# A minibinder against a Myxococcia carbonic anhydrase

Target, a carbonic anhydrase from Myxococcia (possibly one domain of it): MAHGKFGTVINCMDGRTQEPVLRWMKGRFDLDYVDNITEPGPDQVLLAGDEATRKALRRKLDISLRGHGSKVVAVIGHTDCAGNPVDNDKHLAQIQQSVAALEAMHLGVPVLGLWLDENWTVRQVAGRSADD

Starting binder, 86 residues: QPEPTIKQLFIIALAAKLKRAGLLDRDLSPEERDRLWEIYSRGLTRAARLAQRGGSPEEARRLAEETFEENREAIAEIEEERRRRQ

Computed backbone of the complex, before any changes:
Amino acid sequence: MAHGKFGTVINCMDGRTQEPVLRWMKGRFDLDYVDNITEPGPDQVLLAGDEATRKALRRKLDISLRGHGSKVVAVIGHTDCAGNPVDNDKHLAQIQQSVAALEAMHLGVPVLGLWLDENWTVRQVAGRSADD
Amino acid sequence: QPEPTIKQLFIIALAAKLKRAGLLDRDLSPEERDRLWEIYSRGLTRAARLAQRGGSPEEARRLAEETFEENREAIAEIEEERRRRQ
């Protein structure tokens, strides 16, 4: 039916990340919609989360992937994150590790890691090139 | 910079093994993804228990190898089933 093209992001609850990430995803992948799964510090939640957290996240991802046919999954980290108050170098490492965690889930779509800097500019810092 | 936790080492090692084996870029049915998810989730639970017991980085890497072998076996079974259905 007419559902459009979907992507998925595991975003932060921080309101400053919302629009920049959604705009970047839509532009990069020609998407109509982006499912926005929020976590407090998504780049640490994927690494530190317990079994209950993993199951809850998997359920949300399944709705996006199976129900909406999402074509791509991103996880973000950002500067000045209350849910993960570490320096920028640590965030970048955790984004790489979070992409690894998502890859091991066998989602069946490309997985990307995104970084938002002090200017709230989005860059891809992990995962496969979008040109593929 | 803090060192990776036992769970993080497991995750990193497992994903690296899957990537090197070419097992990450697959077109999977929902049922196939559920099967592989169960293997990953059990591996993480085992890694968490290992961390609670004060396990070593080497033990985390061995657990990742075990989980990788389960993954590889499951994928081989999935591919055999597909060939039989064609």

Nothing here was measured: the structures and outcomes all come from prediction.

## The site

The target offers a nonpolar patch (L47, A100, A101, A104, M105) beside a basic stretch (R54, K55, R58, R66), with H106 and L107 in an adjoining loop. In the starting binder, helix 1 covers much of the patch, while helix 2 sets W37 against target R54, R58 and M105 and pairs D34 with target R58 and R66.

Each variant is built on and compared with the working design, the best so far. Mutations always refer to the binder.

## Contacts around the target's A104–L107 segment and arginines

Computationally, the binder carrying L23E, R33Q and S41E binds far less well than the starting design. Originally, L23 grazes target H106, R33 packs against target L107 and hydrogen-bonds to its backbone, and the S41 backbone bonds to target R54. The variant has no reliable pose, so the cause is unresolved.

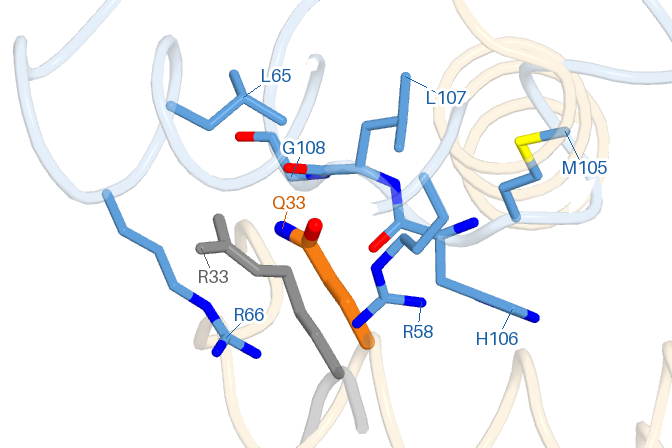
R33Q laid onto the earlier pose near target R66, H106 and L107, with the old side chain gray, the new one orange and target residues blue. Dashes in these pictures mark polar contacts in a single prediction; the text follows the consensus of the predictions, so the two can differ.

Modelling L14K with T45I suggests much poorer binding. L14 normally rests on target A104, and T45 hydrogen-bonds to target R54. No dependable pose emerges, but a charge on a nonpolar contact and a lost hydroxyl are both plausible costs.

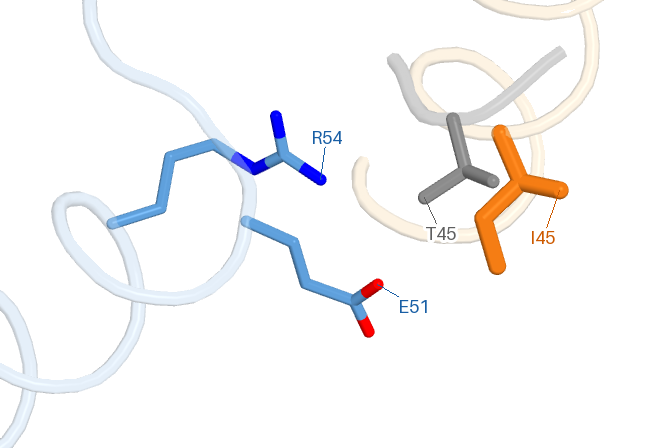
T45I laid onto the earlier pose, with target E51 and R54.

Following L14F and D34Y, the target is expected to be bound far more weakly. Phenylalanine adds bulk where leucine meets target A104, and tyrosine gives up the charge that pairs with target R58 and R66. Either could explain why the model cannot place this variant confidently.

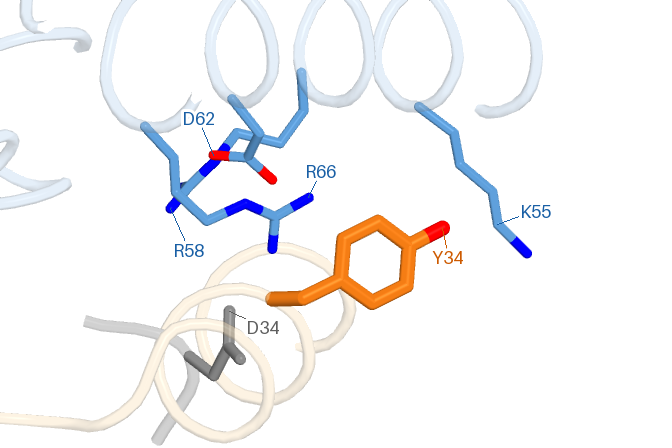
D34Y with target K55, R58, D62 and R66.

In this binder, I12H with R33M reduces predicted binding. Histidine puts a polar ring where I12 packs on target Q97, and methionine cannot make the side-chain hydrogen bonds of arginine. The new pose is too uncertain to interpret.

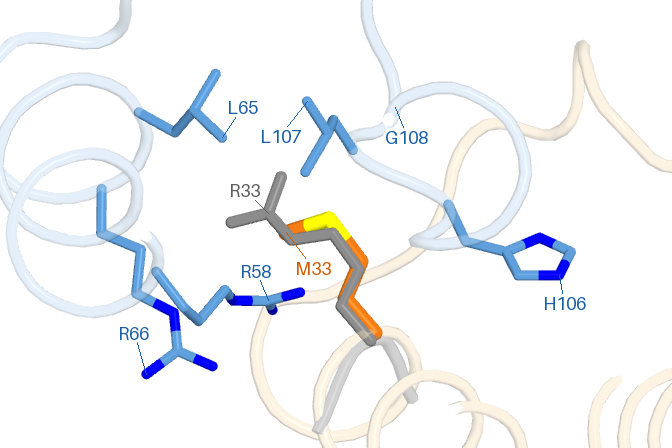
R33M with target R58, R66, H106 and L107.

L14Q with R33M is a large predicted loss, again without a trustworthy pose. The fall is steeper than when R33M accompanies I12H, hinting that the leucine facing target A104 is the less forgiving of those helix 1 positions.

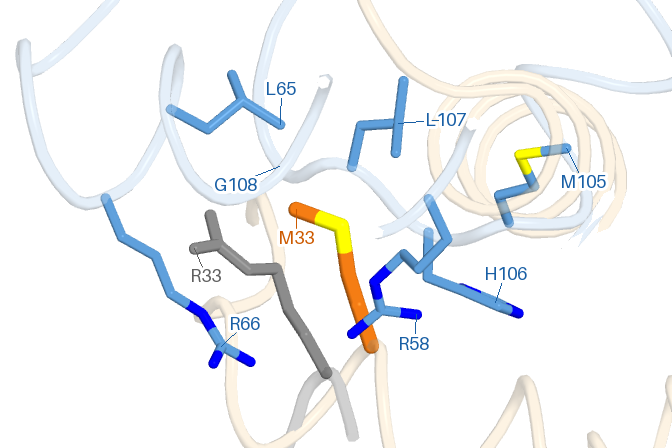
R33M laid onto the earlier pose, near target R66, M105 and L107.

Computationally, the binder carrying I12L, R33Q and I75L binds better, and it becomes the working design. Q33 leaves target L107 and hydrogen-bonds to target R66, perhaps because a neutral amide sits more easily beside an arginine. L12 and L75, whose predecessors touched target Q97 and H106, make no steady contact.

The pose shifts: binder L24, L36 and W37 gain packing on target H106, M105 and L46 respectively, while binder K7 and Q8 lose their contacts with target A48 and L47. Credit is uncertain, especially as R33Q also appeared in a much weaker variant.

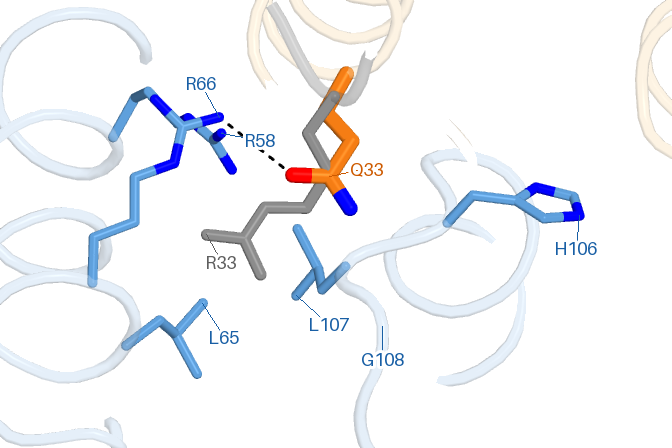
R33Q with target R58, R66, H106 and L107.

## The aromatic center and the edges of helix 1

Modelling Q8E with W37F suggests much better binding, and both mutations are carried forward. E8 keeps the packing on target Q97 and adds a salt bridge to target K90. F37 stays against target R54, R58 and M105, dropping target L46 and L61 and picking up K55.

The pose shifts again, and binder L12, A15 and L18 settle onto target Q97, A100 and A104, although binder L24 and L36 lose their recent gains. The new charge pair, the smaller ring or both may help helix 1 lie closer.

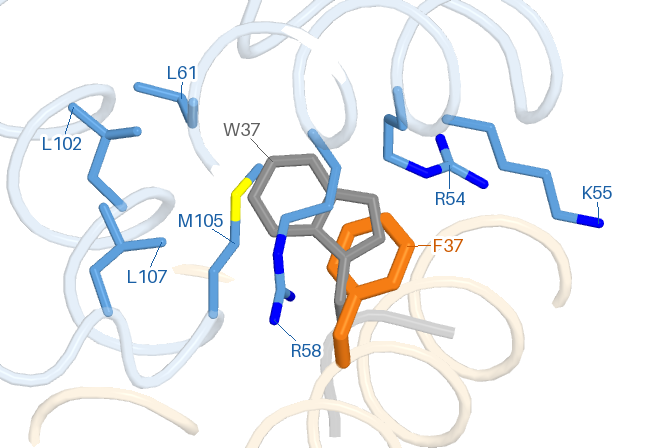
W37F with target R54, K55, R58, L61 and M105.

Following E8S, A15L and L28Y, the target is expected to be bound far more weakly. S8 hydrogen-bonds to target Q97 but forfeits the salt bridge to target K90. L15 reaches beyond target A100 to E103 and A104, and Y28 stays on target H106. Binder L12 and L18 lose their packing, so the larger residue at 15 may be propping the helix away.

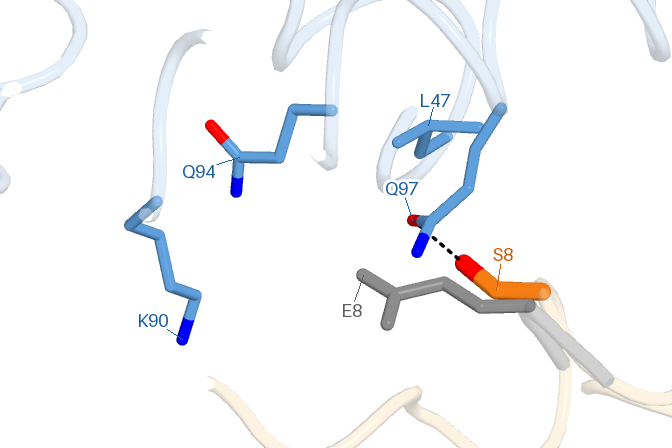
E8S with target L47, K90, Q94 and Q97.

In this binder, P4L with L28F lowers predicted binding. Position 4 still only brushes target Q97, and position 28 still packs on target H106. The contacts do not explain the drop, though losing proline could loosen the N-terminal loop.

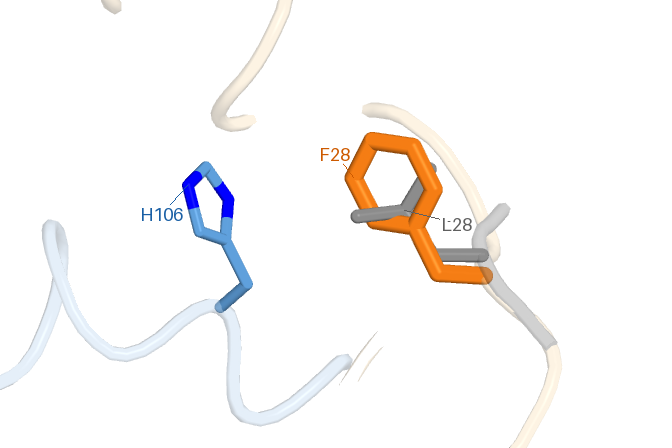
L28F with target H106.

## The target's L47–G49 turn and neighboring helices

K7P with L44H is a predicted gain, and the pair joins the working design. P7 gives up the lysine's hydrogen bond to the target L47 backbone and makes only glancing contact. Where L44 simply packed on target R54, H44 hydrogen-bonds to R54 and the L47 backbone and packs against both, as well as target G49.

Histidine plausibly suits this spot by offering a flat surface and polar atoms together, though it is not tested alone. Elsewhere, binder E8 gains a hydrogen bond to target Q94, and binder P30 and Y40 gain packing on target R66 and R54. Binder L18 and F37 lose touch with target H106 and K55.

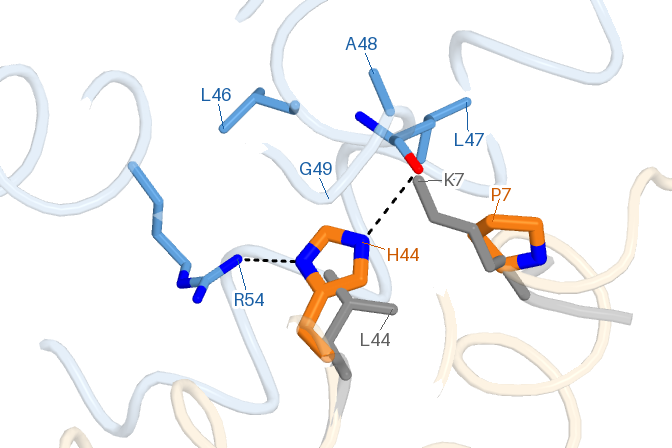
L44H and K7P with target L47, A48, G49 and R54.

Computationally, the binder carrying L12M and P30G binds comparably to the working design, which is retained. M12 packs on target Q97 as leucine does. G30 loses the proline's packing on target R66 but keeps the backbone hydrogen bond, which may be the more useful part.

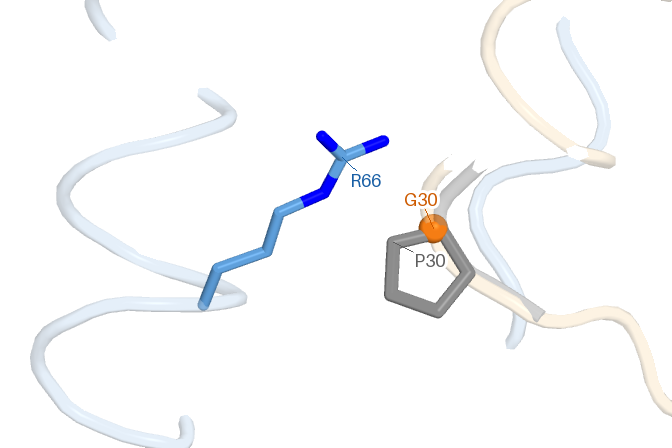
P30G with target R66.

Modelling I11L, L28F and Y40F suggests much poorer binding. L11 keeps target L47 and A101 but loses A100. F28 remains on target H106, and F40 keeps the tyrosine's packing on target R54, A101, A104 and M105. Such modest changes do not fully explain the loss, although the branching of I11 or the hydroxyl of Y40 may matter.

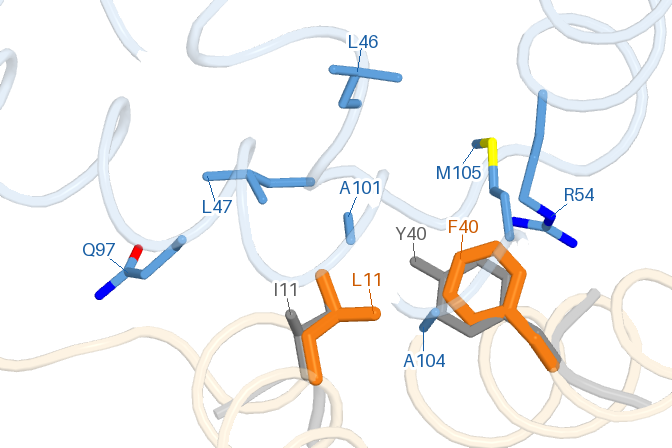
Y40F and I11L with target L47, R54, A101, A104 and M105.

Following E3Y and L12I, the target is expected to be bound about as well as before, and neither mutation is kept. I12 preserves the packing on target Q97. Position 3 loses its backbone hydrogen bond to target K90, and binder P2 loses its packing there, suggesting that these terminal contacts contribute little.

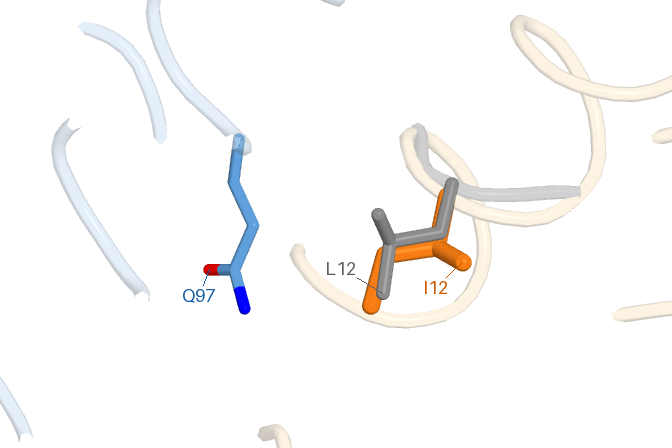
L12I with target Q97.

In this binder, P7F with T45S reduces predicted binding. F7 only grazes target L47, and S45 keeps the hydrogen bond to target R54. Binder K19 gains a salt bridge to target E103, and binder H44 a bond to the target A48 backbone. However, binder E8 loses target L47 and Q94, P2 loses target K90, and E38 approaches the like-charged target E51. A disturbed start to helix 1 may outweigh the additions.

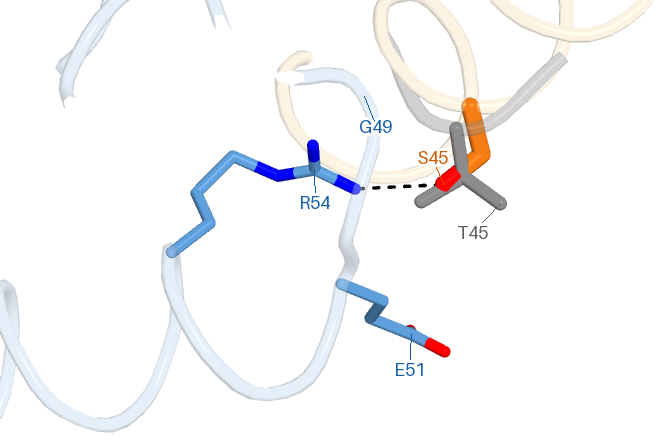
T45S with target G49, E51 and R54.

## Helix 2 along the basic stretch

F37K with E38K is a large predicted loss. The ring packed on target R54, R58 and M105 disappears, as does the salt bridge from E38 to target K55. The binder docks differently, with K37 just brushing target E103 and K38 making no steady contact. Repulsion between the lysines and the basic stretch is a likely contributor.

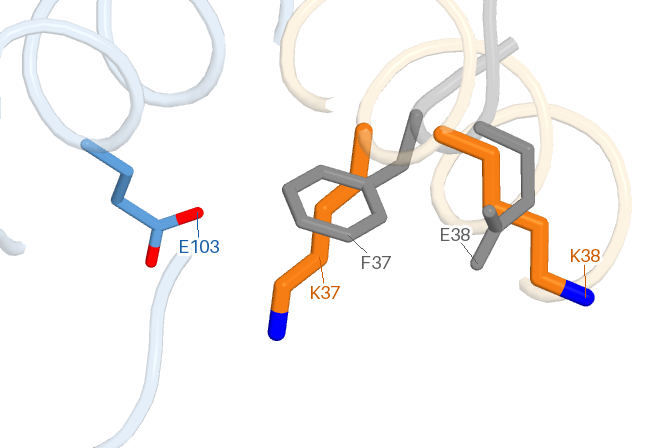
F37K and E38K near target E103, with the old binder laid onto the new pose.

Computationally, the binder carrying F37Y and S41Y binds less well. Y37 keeps target R58 and M105 but loses R54. Y41 packs on target E51, R54 and K55 at the expense of the serine's hydrogen bonds to R54. Binder Y40 also loses target R54, and binder H44 and A48 leave target G49, suggesting that the extra bulk lifts helix 2.

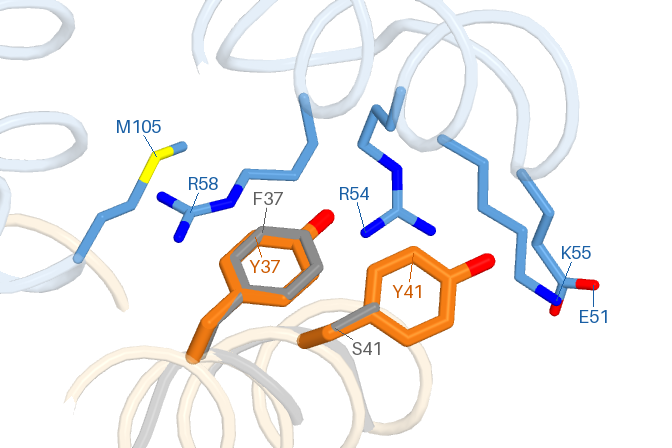
S41Y and F37Y with target E51, R54, K55, R58 and M105.

Modelling L14R, E38A and T45I suggests much poorer binding, with no reliable pose. The variant removes the salt bridge to target K55 and the threonine hydroxyl near target R54, and places a charge by target A104. L14 now barely contacts that alanine, so it may instead help hold the binder's shape.

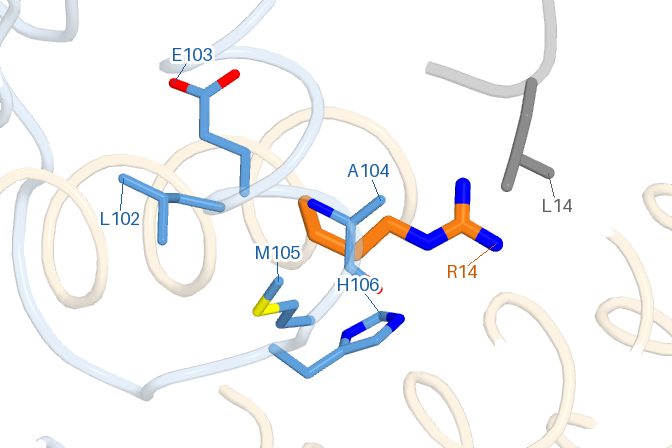
L14R laid onto the earlier pose, with target E103, A104, M105 and H106.

Following F37H and E38L, the target is expected to be bound far more weakly, in a different pose. H37 abandons target R54, R58 and M105 to hydrogen-bond with target E103 and pack on target G127 and R128. L38 cannot pair with target K55 and finds no steady partner. Losing the nonpolar ring and the acid appears to unseat helix 2 even without added lysines.

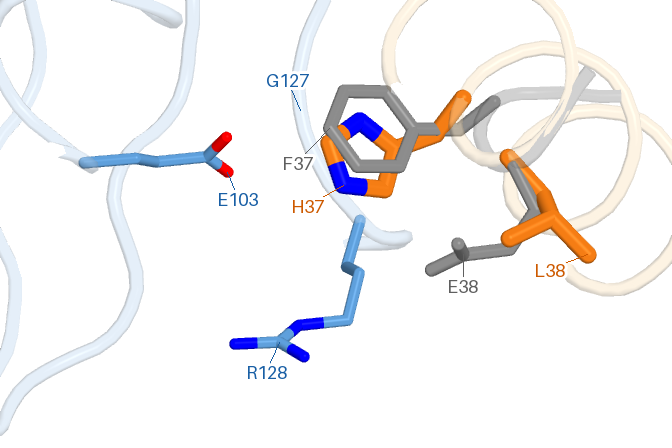
F37H and E38L with target E103, G127 and R128, the old binder laid onto the new pose.

## What the target favors

The best design carries K7P, Q8E, I12L, R33Q, W37F, L44H and I75L. It has a confidently modelled interface and is predicted to bind far better than the start.

Final binder: QPEPTIPELFILALAAKLKRAGLLDRDLSPEEQDRLFEIYSRGHTRAARLAQRGGSPEEARRLAEETFEENREALAEIEEERRRRQ

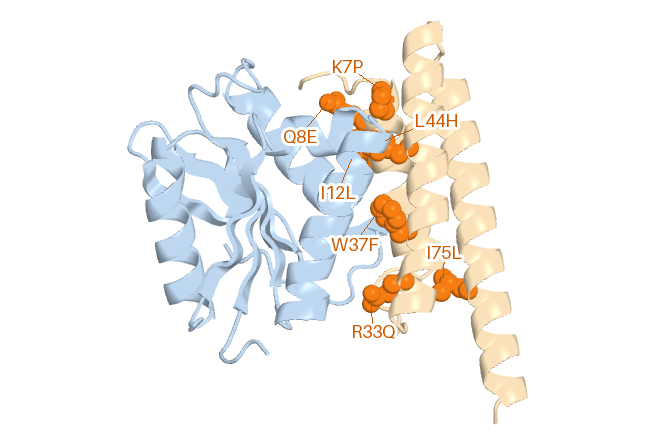
The final complex, with the target pale blue, the binder pale orange and side chains that differ from the start as orange spheres.

The predictions favor a closely fitted nonpolar center: binder I11, a small A15 and L18 over the target's alanine patch, with F37 and Y40 against target M105 and R54. Around it they favor acids facing target bases, with binder E8 at K90, D34 at R58 and R66, and E38 at K55, plus a neutral Q33 beside R66. Target R54 appears best served by hydrogen-bonding partners of modest size, namely binder S41, H44 and T45.

Binder position 12 accepts leucine, isoleucine or methionine, and positions 3 and 30 look tolerant. The predictions disfavor replacing L14, adding bulk at 15 or 41, putting aromatics at 28 or polar residues at 37, and removing the acids that face the target's bases. Every mutation was tested alongside others, so these preferences for individual positions remain inferences.